# Mutating a nanobody against glutathione peroxidase

The target is glutathione peroxidase from asterids: MGATSSVSEKSVHEFTVKDCKNKDVDLSIYKGKVLLIVNVASKCGFTNANYTELTELYNRLKGQDFEILAFPCNQFLHQEPGTSEDTQNFVCERFRAEYPVFQKVRVNGQTAAPLYKFLKANSKSPYFGHSIKWNFTKFLVNKNGEVIQRYGTTTLPLAIEEDIKKALED

The starting nanobody, numbered sequentially along its chain, is: EVQLVESGGGLVQPGGSLRLSCAASDYTLSGSDAGWYRQAPGKGREFVAAISSYGSTTYADSVKGRFTISRDNSKNTVYLQMNSLRAEDTAVYYCAALILLRGPEMYWGQGTQVTVSS

This is the structural model for those sequences.
């Protein structure tokens, strides 16, 4: 048996995650919002470019039914060594981020967060089931909580803006 | 084919030093994040150190203050300077790097043995 588990959920809204203060957040609160879900790291070669553009993207779409959900992850060369509160402080102070940062999660392997198992299993072909390859992998989720697109590390956030606008129109 | 090749391992006494090197063939590492992992007998592979493309470093707590990761982009090489070596540092050391040929992927070297013994 491979490490990939069967996923029966149909929406990200069926999951509960932990915020940076370790409190439960039921993702059903995001019903009706387009989401960009991103695994993040503070010490990666892609950190500055991605966070700069995540902040700009957030600011351009502020006030619309859109949210960025950031999940710290230490699985890629251990480039996110601190706590999730350290990450939140880092991105707020250095990049003026106002979007939520959640508890650090694993995104690959048997102990991957249930949300990430769902995201991988529901990615569009050809990415169906594929492991997360690096920091700053992005998932676009529509207002019904369905995964509609996955973007690799080298696709910077502003390149996703048009896809987000299309999802907002639905 | 892109390969990562480690060198510099060997036998050393406690308190001694070694410098490991990791060179890439058929790929320029200057834009890549890279690091070192190690695996002791009967244990899983564990993180040792990493360096980003712009020089930011991280270290496992067990090696902080004793090991230094660095890079020399003119030589296409990443180094691990290991000082104050202890018996528990005995392991096969593996280089790892982000390679961007068909999207981001972590590549691994074959490993180099470090043995710390009187």
């Amino acid at each position: 048996m491979g490490a990939t588990s069967s996923v029966s959920e149909k929406s990200v809204h069926e999951f509960t995650v932990k915020d940076c203060k370790n409190k439960d957040v039921d993702l059903s609160i995001y019903k009706g919002k387009v989401l960009l879900i991103v695994n993040v790291a503070s010490k990666c070669g892609f950190t500055n470019a991605n966070y700069t553009e995540l902040t700009e993207l957030y600011n351009r779409l502020k006030g619309q039914d859109f949210e960025i959900l950031a999940f710290p992850c230490n699985q890629f060369l251990h480039q996110e060594p601190g706590t999730s509160e350290d990450t939140q402080n880092f991105v707020c102070e250095r990049f003026r981020a106002e979007y939520p940062v959640f508890q650090k999660v694993r995104v690959n392997g048997q102990t991957a967060a249930p949300l990430y198992k769902f995201l991988k299993a529901n990615s569009k072909s050809p990415y169906f089931g594929h492991s997360i390859k690096w920091n700053f992998t992005k998932f676009l989720v529509n207002k019904n909580g369905e995964v509609i697109q996955r973007y690799g590390t080298t696709t910077l956030p502003l390149a996703i803006e048009e896809d987000i606008k299309k999802a907002l129109e639905d | 084919e892109v390969q990562l090749v480690e060198s510099g391992g060997g036998l050393v006494q406690p308190g001694g030093s070694l410098r490991l090197s990791c060179a890439a063939s058929d790929y320029t590492l200057s834009g890549s994040d890279a690091g070192w992992y190690r695996q002791a007998p009967g244990k899983g592979r564990e993180f040792v150190a990493a360096i980003s493309s712009y020089g930011s470093t991280t270290y496992a707590d067990s090696v902080k203050g004793r090991f230094t990761i660095s890079r020399d982009n003119s030589k296409n090489t990443v180094y691990l300077q290991m000082n104050s070596l202890r018996a528990e540092d005995t392991a096969v050391y593996y280089c790892a790097a982000l390679i961007l040929l068909r999207g981001p992927e972590m590549y691994w070297g074959q490993g180099t043995q470090v043995t710390v013994s009187s």

All structures and binding effects here are predicted by computation, not measured in a laboratory.

## Design 1

What does M106F do to the nanobody's CDR3?

It is predicted to be harmful. Like methionine, phenylalanine lies against target L77 and W134, and binder L100 gains contact with target F46. The contacts do not explain the loss, though a rigid ring may fit poorly here.

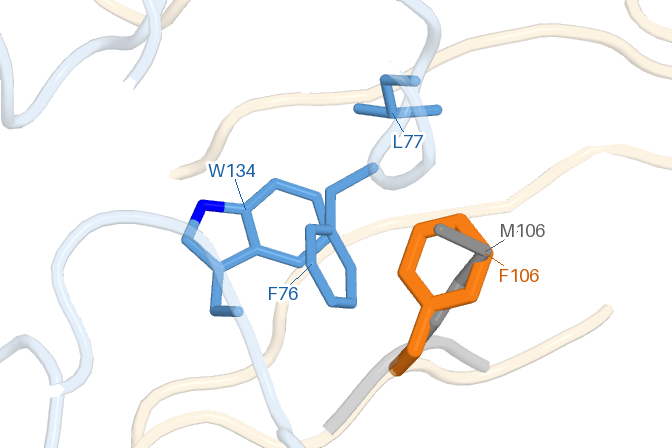
M106F beside target L77 and W134, with the old side chain gray, the new one orange and target residues blue. Each close-up shows one of several predicted models, with close polar atoms joined by dashes; the text follows the consensus of the predictions, so the two can differ.

## Design 2

How does the starting design respond to D33G/A50F?

Affinity is expected to fall sharply, and no reliable binding pose emerges. In CDR1, glycine removes the side chain that hydrogen-bonded to target Q79 and the G45 backbone. In CDR2, phenylalanine adds bulk where alanine met target L77. Either could be responsible.

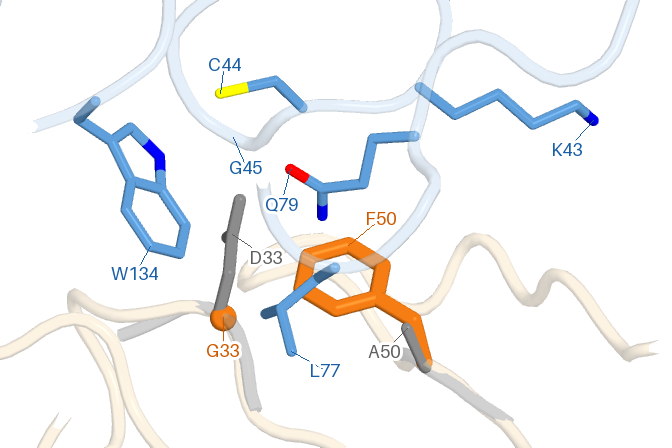
D33G/A50F laid onto the earlier pose, near target G45, L77 and Q79.

## Design 3

What happens with D33N/M106F?

The pair is predicted to be very harmful, leaving the binding pose uncertain. M106F alone was less damaging, which implicates D33N. Asparagine matches aspartate in size, but its neutral amide may not reproduce the hydrogen bonds to target G45 and Q79.

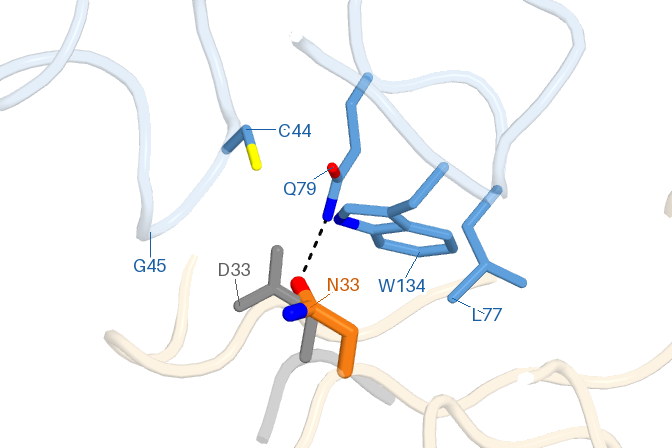
D33N near target G45 and Q79.

## Design 4

How does S53K/T58Q in CDR2 fare?

It is expected to reduce affinity greatly. Lysine meets target G45 more fully than serine did, while glutamine keeps threonine's contact with target K43 but loses P81. Binder D33, Y37 and P104 gain contacts, so the size of the decline is hard to explain.

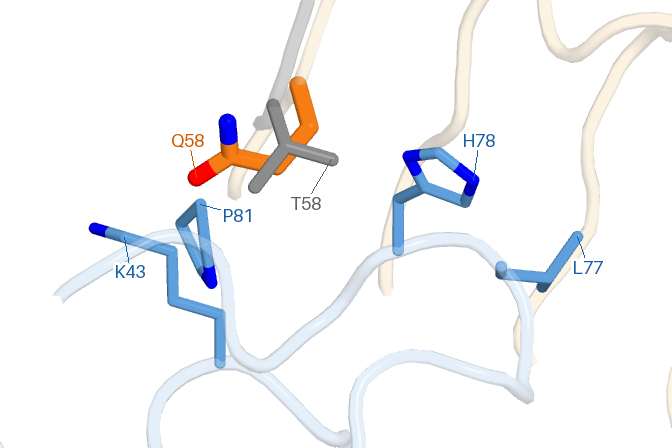
T58Q near target K43, H78 and P81.

## Design 5

What is the effect of S56N in CDR2?

It is predicted to be harmless, with no clear benefit. Both small polar side chains only graze target K43, so the starting design remains the best so far.

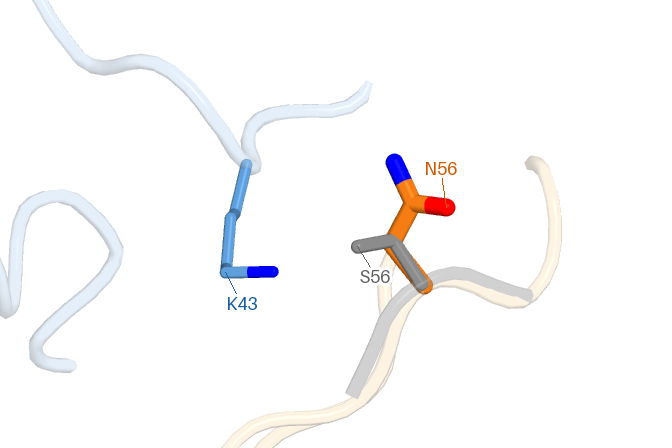
S56N beside target K43.

## Design 6

What does M106L do?

This mutation is expected to enhance affinity and is carried forward. Leucine keeps the contacts with target L77 and W134, and its compact, branched shape may suit this hydrophobic patch. Elsewhere, binder S52 meets target C44, binder L100 meets target F46, and binder T58 hydrogen-bonds to the target's H78 backbone.

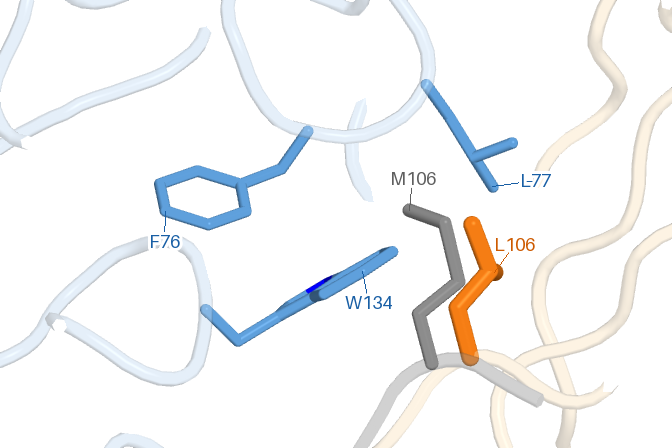
M106L beside target F76, L77 and W134.

## Design 7

How does Y54Q/T58N in CDR2 compare with the best design so far?

It is predicted to be helpful, and both mutations are kept. Tyrosine rested against target G45, whereas glutamine only brushes G45 and N48. Asparagine loses target P81 but retains K43 and the H78 backbone bond.

Binder T57 gains a backbone hydrogen bond to target K43, and binder P104 reaches target K133. CDR2 may sit better as a whole, but neither mutation can be credited alone.

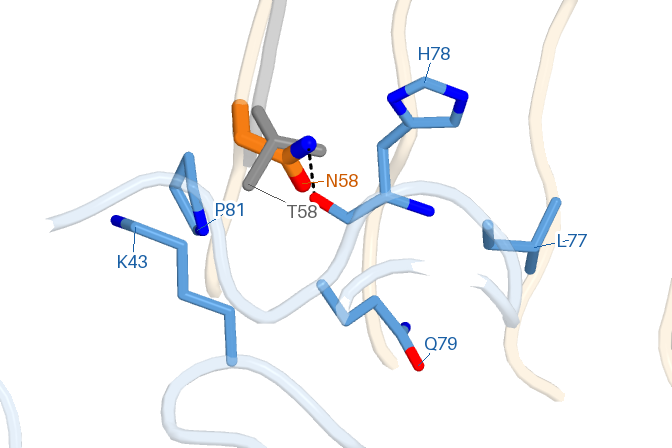
T58N near target K43, H78 and P81.

## Design 8

What follows from S56A?

Affinity is expected to stay about the same, and design 7 is retained. Alanine touches target K43 as serine did, suggesting that the hydroxyl contributes little.

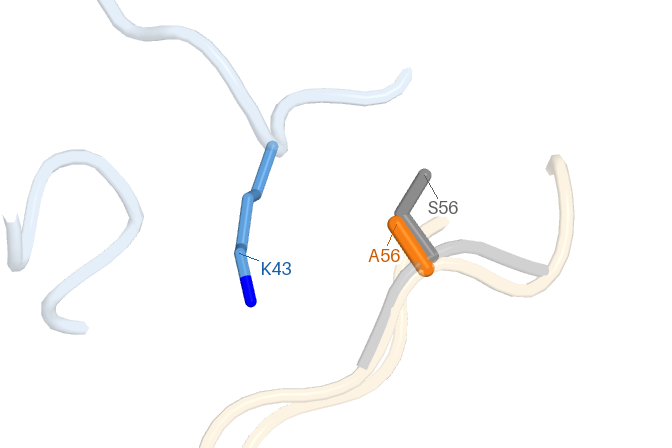
S56A beside target K43.

## Design 9

What does S52Y/T57W do in CDR2?

It is predicted to be harmful. Tyrosine trades serine's contact with target C44 for contact with Q79 and hydrogen bonds to the L77 and H78 backbone. Tryptophan finds no stable partner, and the bond from position 57 to target K43 disappears. Binder D33 also loses its bond to target G45, so the gains may not offset a looser hold on this loop.

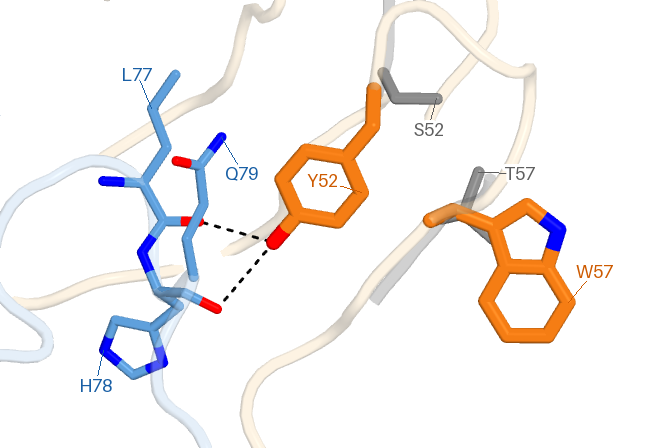
S52Y/T57W near target L77, H78 and Q79, with the old binder laid onto the new pose.

## Design 10

How does S56F/L98A fare?

A large reduction in affinity is expected. Phenylalanine still meets target K43, and alanine in CDR3 still meets target W134. However, binder P104 loses target K133 and W134, while binder L100 and G103 make new contacts. The smaller residue 98 may let CDR3 rearrange, though S56F could also contribute.

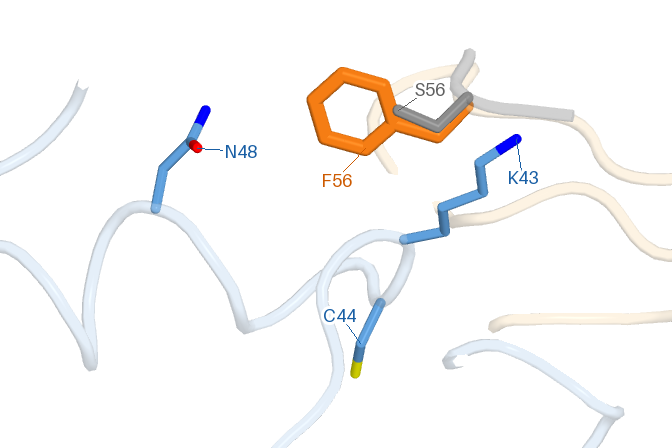
S56F near target K43, C44 and N48.

## Design 11

What is the effect of S52N/S56V?

The pair is expected to enhance affinity and becomes part of the best design so far. Serine 52 simply touched target C44, but asparagine lies along K43, C44 and G45 and hydrogen-bonds to the K43 and C44 backbone. Valine keeps the K43 contact. Binder Q54 gains a bond to the target's G45 backbone, while binder P104 loses target K133.

Short amides suit exposed backbone because they both donate and accept hydrogen bonds. That is a plausible explanation, although S52N is not tested alone.

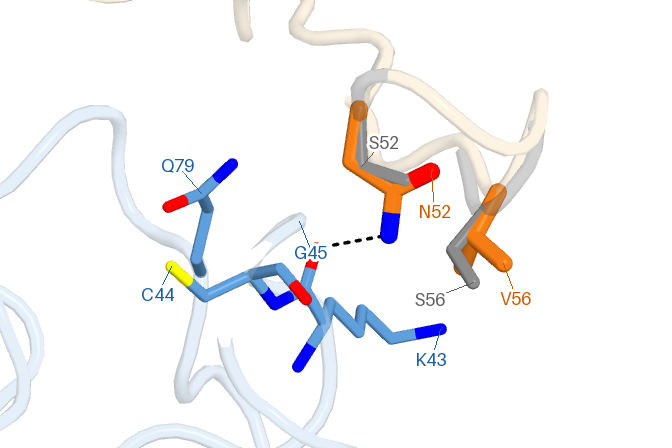
S52N/S56V near target K43, C44 and G45.

## Design 12

What happens with D33N/L98Y?

The combination is predicted to be very harmful and yields no dependable pose. It alters the aspartate that bonded to target G45 and Q79, and puts a larger, more polar ring where leucine met target F46 and W134. The result echoes design 3, but tyrosine may share the blame.

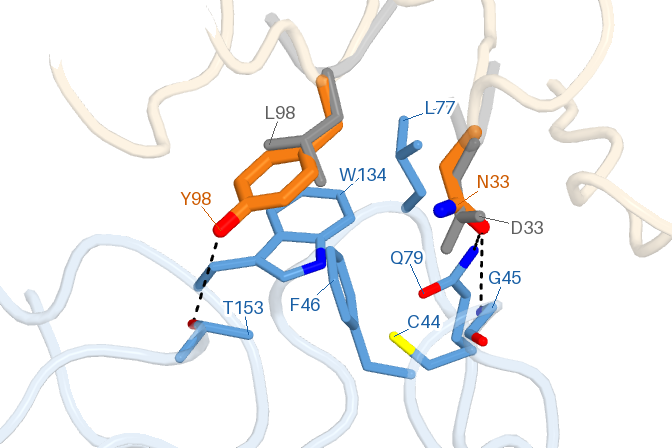
D33N/L98Y near target G45, F46, Q79 and W134.

## Design 13

How does L106F compare with the best design so far?

It is expected to reduce affinity, although target L77 and W134 remain in contact. Phenylalanine now trails both methionine and leucine, suggesting that shape matters here as well as hydrophobicity.

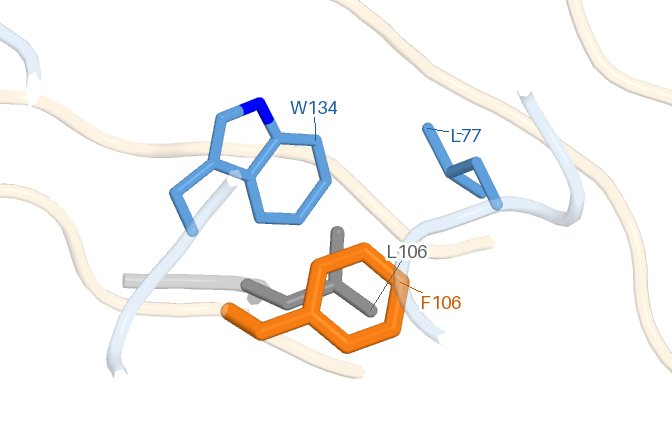
L106F beside target L77 and W134.

## Design 14

What does N58L/P104L do?

These mutations are predicted to be very harmful. Leucine 58 touches target K43, Q79 and P81 but loses asparagine's bond to the H78 backbone. Leucine 104 adds target F46 and T153 to proline's W134 contact. Binder N52 loses its bond to target C44, and both N52 and V56 stop resting against target K43. The extra hydrophobic contact apparently cannot make up for these losses.

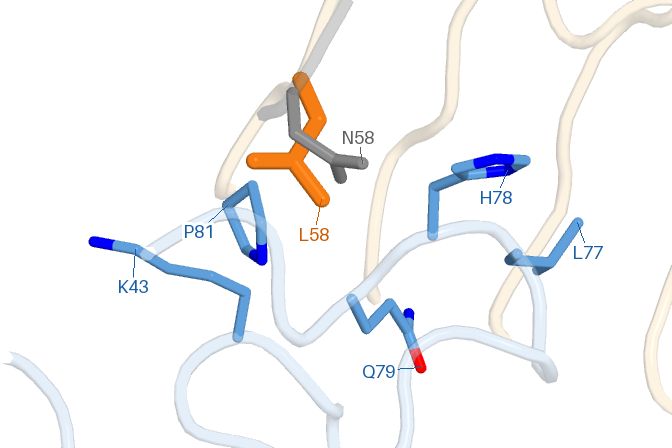
N58L near target K43, H78, Q79 and P81.

## Design 15

How does the binder respond to G35N/Q54L?

Affinity is expected to drop steeply, and the complex cannot be modelled with confidence. Asparagine adds a polar side chain in CDR1 where glycine skimmed target L77. Leucine lacks the amide with which glutamine bonded to the target's G45 backbone. Their separate effects are unknown.

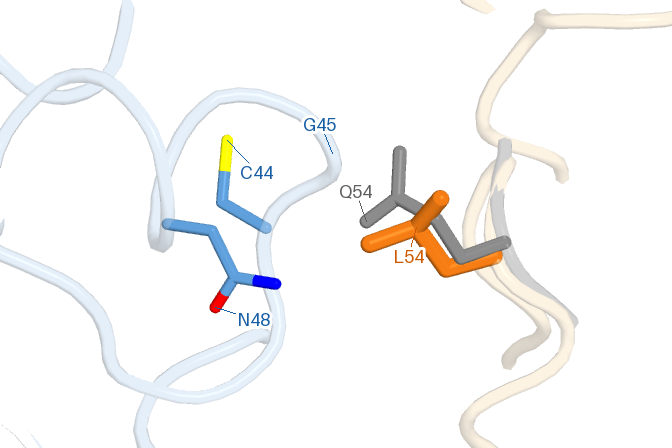
Q54L near target C44, G45 and N48.

## Design 16

What follows from A34G/G35S in CDR1?

It is predicted to be harmful. Position 34 loses its faint contact with target L77, while serine 35 meets L77 more fully than glycine did. A hydroxyl may suit that hydrophobic neighbour poorly, or glycine 34 may loosen the binder, but the contacts do not settle the cause.

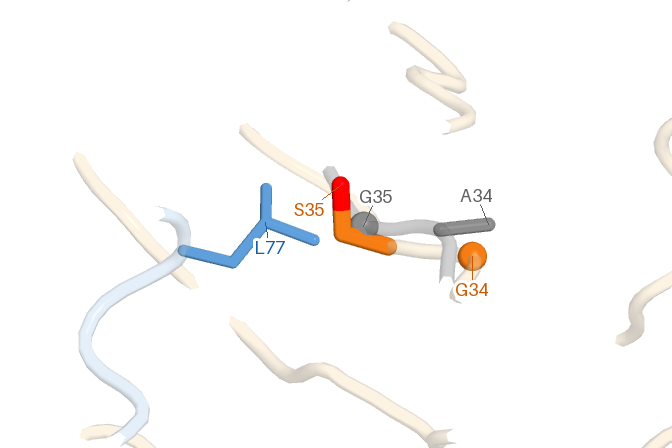
A34G/G35S beside target L77.

## Design 17

What is the effect of S53G/L106G?

The pair is expected to reduce affinity greatly, with no trustworthy pose. Serine 53 only grazed target G45, whereas leucine 106 lay against target L77 and W134. Losing leucine seems the likelier cause, though both glycines could add unwanted flexibility.

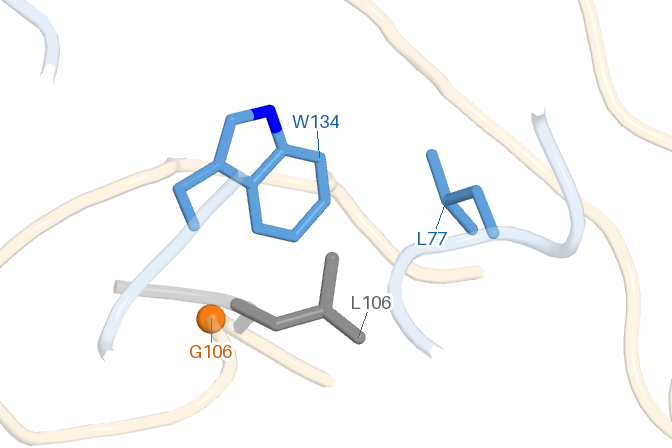
L106G laid onto the earlier pose, near target L77 and W134.

## Design 18

How does A50Y/S53K fare?

It is predicted to be very harmful. Tyrosine adds target H78 to alanine's L77 contact, while lysine loses serine's slight contact with target G45. The binder shifts, and despite gains by Y37 and P104, its D33 and N52 lose their bonds to target G45 and K43, respectively. Bulk at position 50 may force the move, but S53K also appeared in the much poorer design 4.

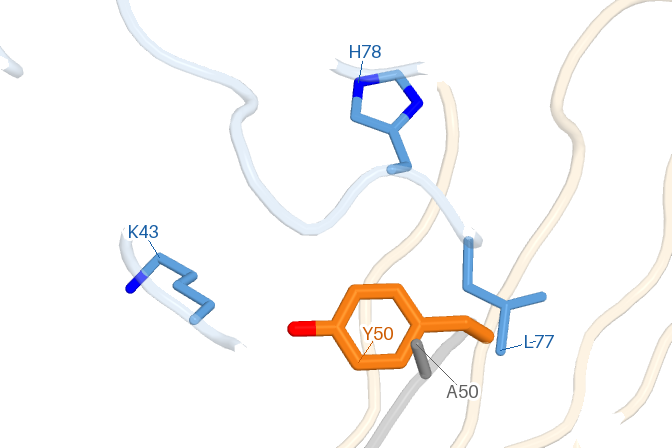
A50Y near target K43, L77 and H78.

## What the predictions favor

The best overall is design 11, which carries S52N/Y54Q/S56V/T58N/M106L. It has a confidently modelled interface and is expected to bind far better than the starting nanobody.

Its sequence is: EVQLVESGGGLVQPGGSLRLSCAASDYTLSGSDAGWYRQAPGKGREFVAAINSQGVTNYADSVKGRFTISRDNSKNTVYLQMNSLRAEDTAVYYCAALILLRGPELYWGQGTQVTVSS

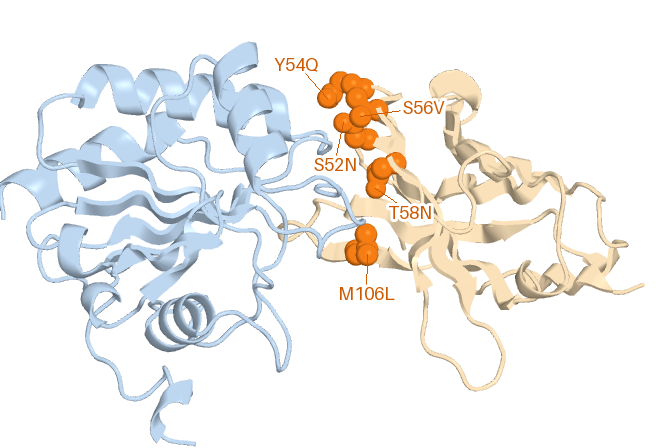
The final complex, with the target pale blue, the binder pale orange and side chains that differ from the start as orange spheres.

Along the target's K43–G45 and H78–Q79 loops, the predictions favor modestly sized polar side chains that can hydrogen-bond, chiefly to backbone. Binder D33, N52, Q54 and N58 fill this role, helped by the backbone of T57. Binder position 56 is more permissive, accepting serine, asparagine, alanine or valine.

Target L77, F46 and W134 call for well-fitted hydrophobic partners. Binder Y37, F47 and A50 surround L77, while L98, L100 and P104 cover F46 and W134. Binder position 106 bridges L77 and W134, and leucine is the best residue tried there.

The predictions most directly disfavor phenylalanine at binder position 106. Replacing D33 or L98, putting an aromatic ring at 50, enlarging G35 and placing lysine at 53 also look risky, though each was tried only alongside another mutation. Added bulk is best avoided wherever it costs the hydrogen bonds to the target's loops.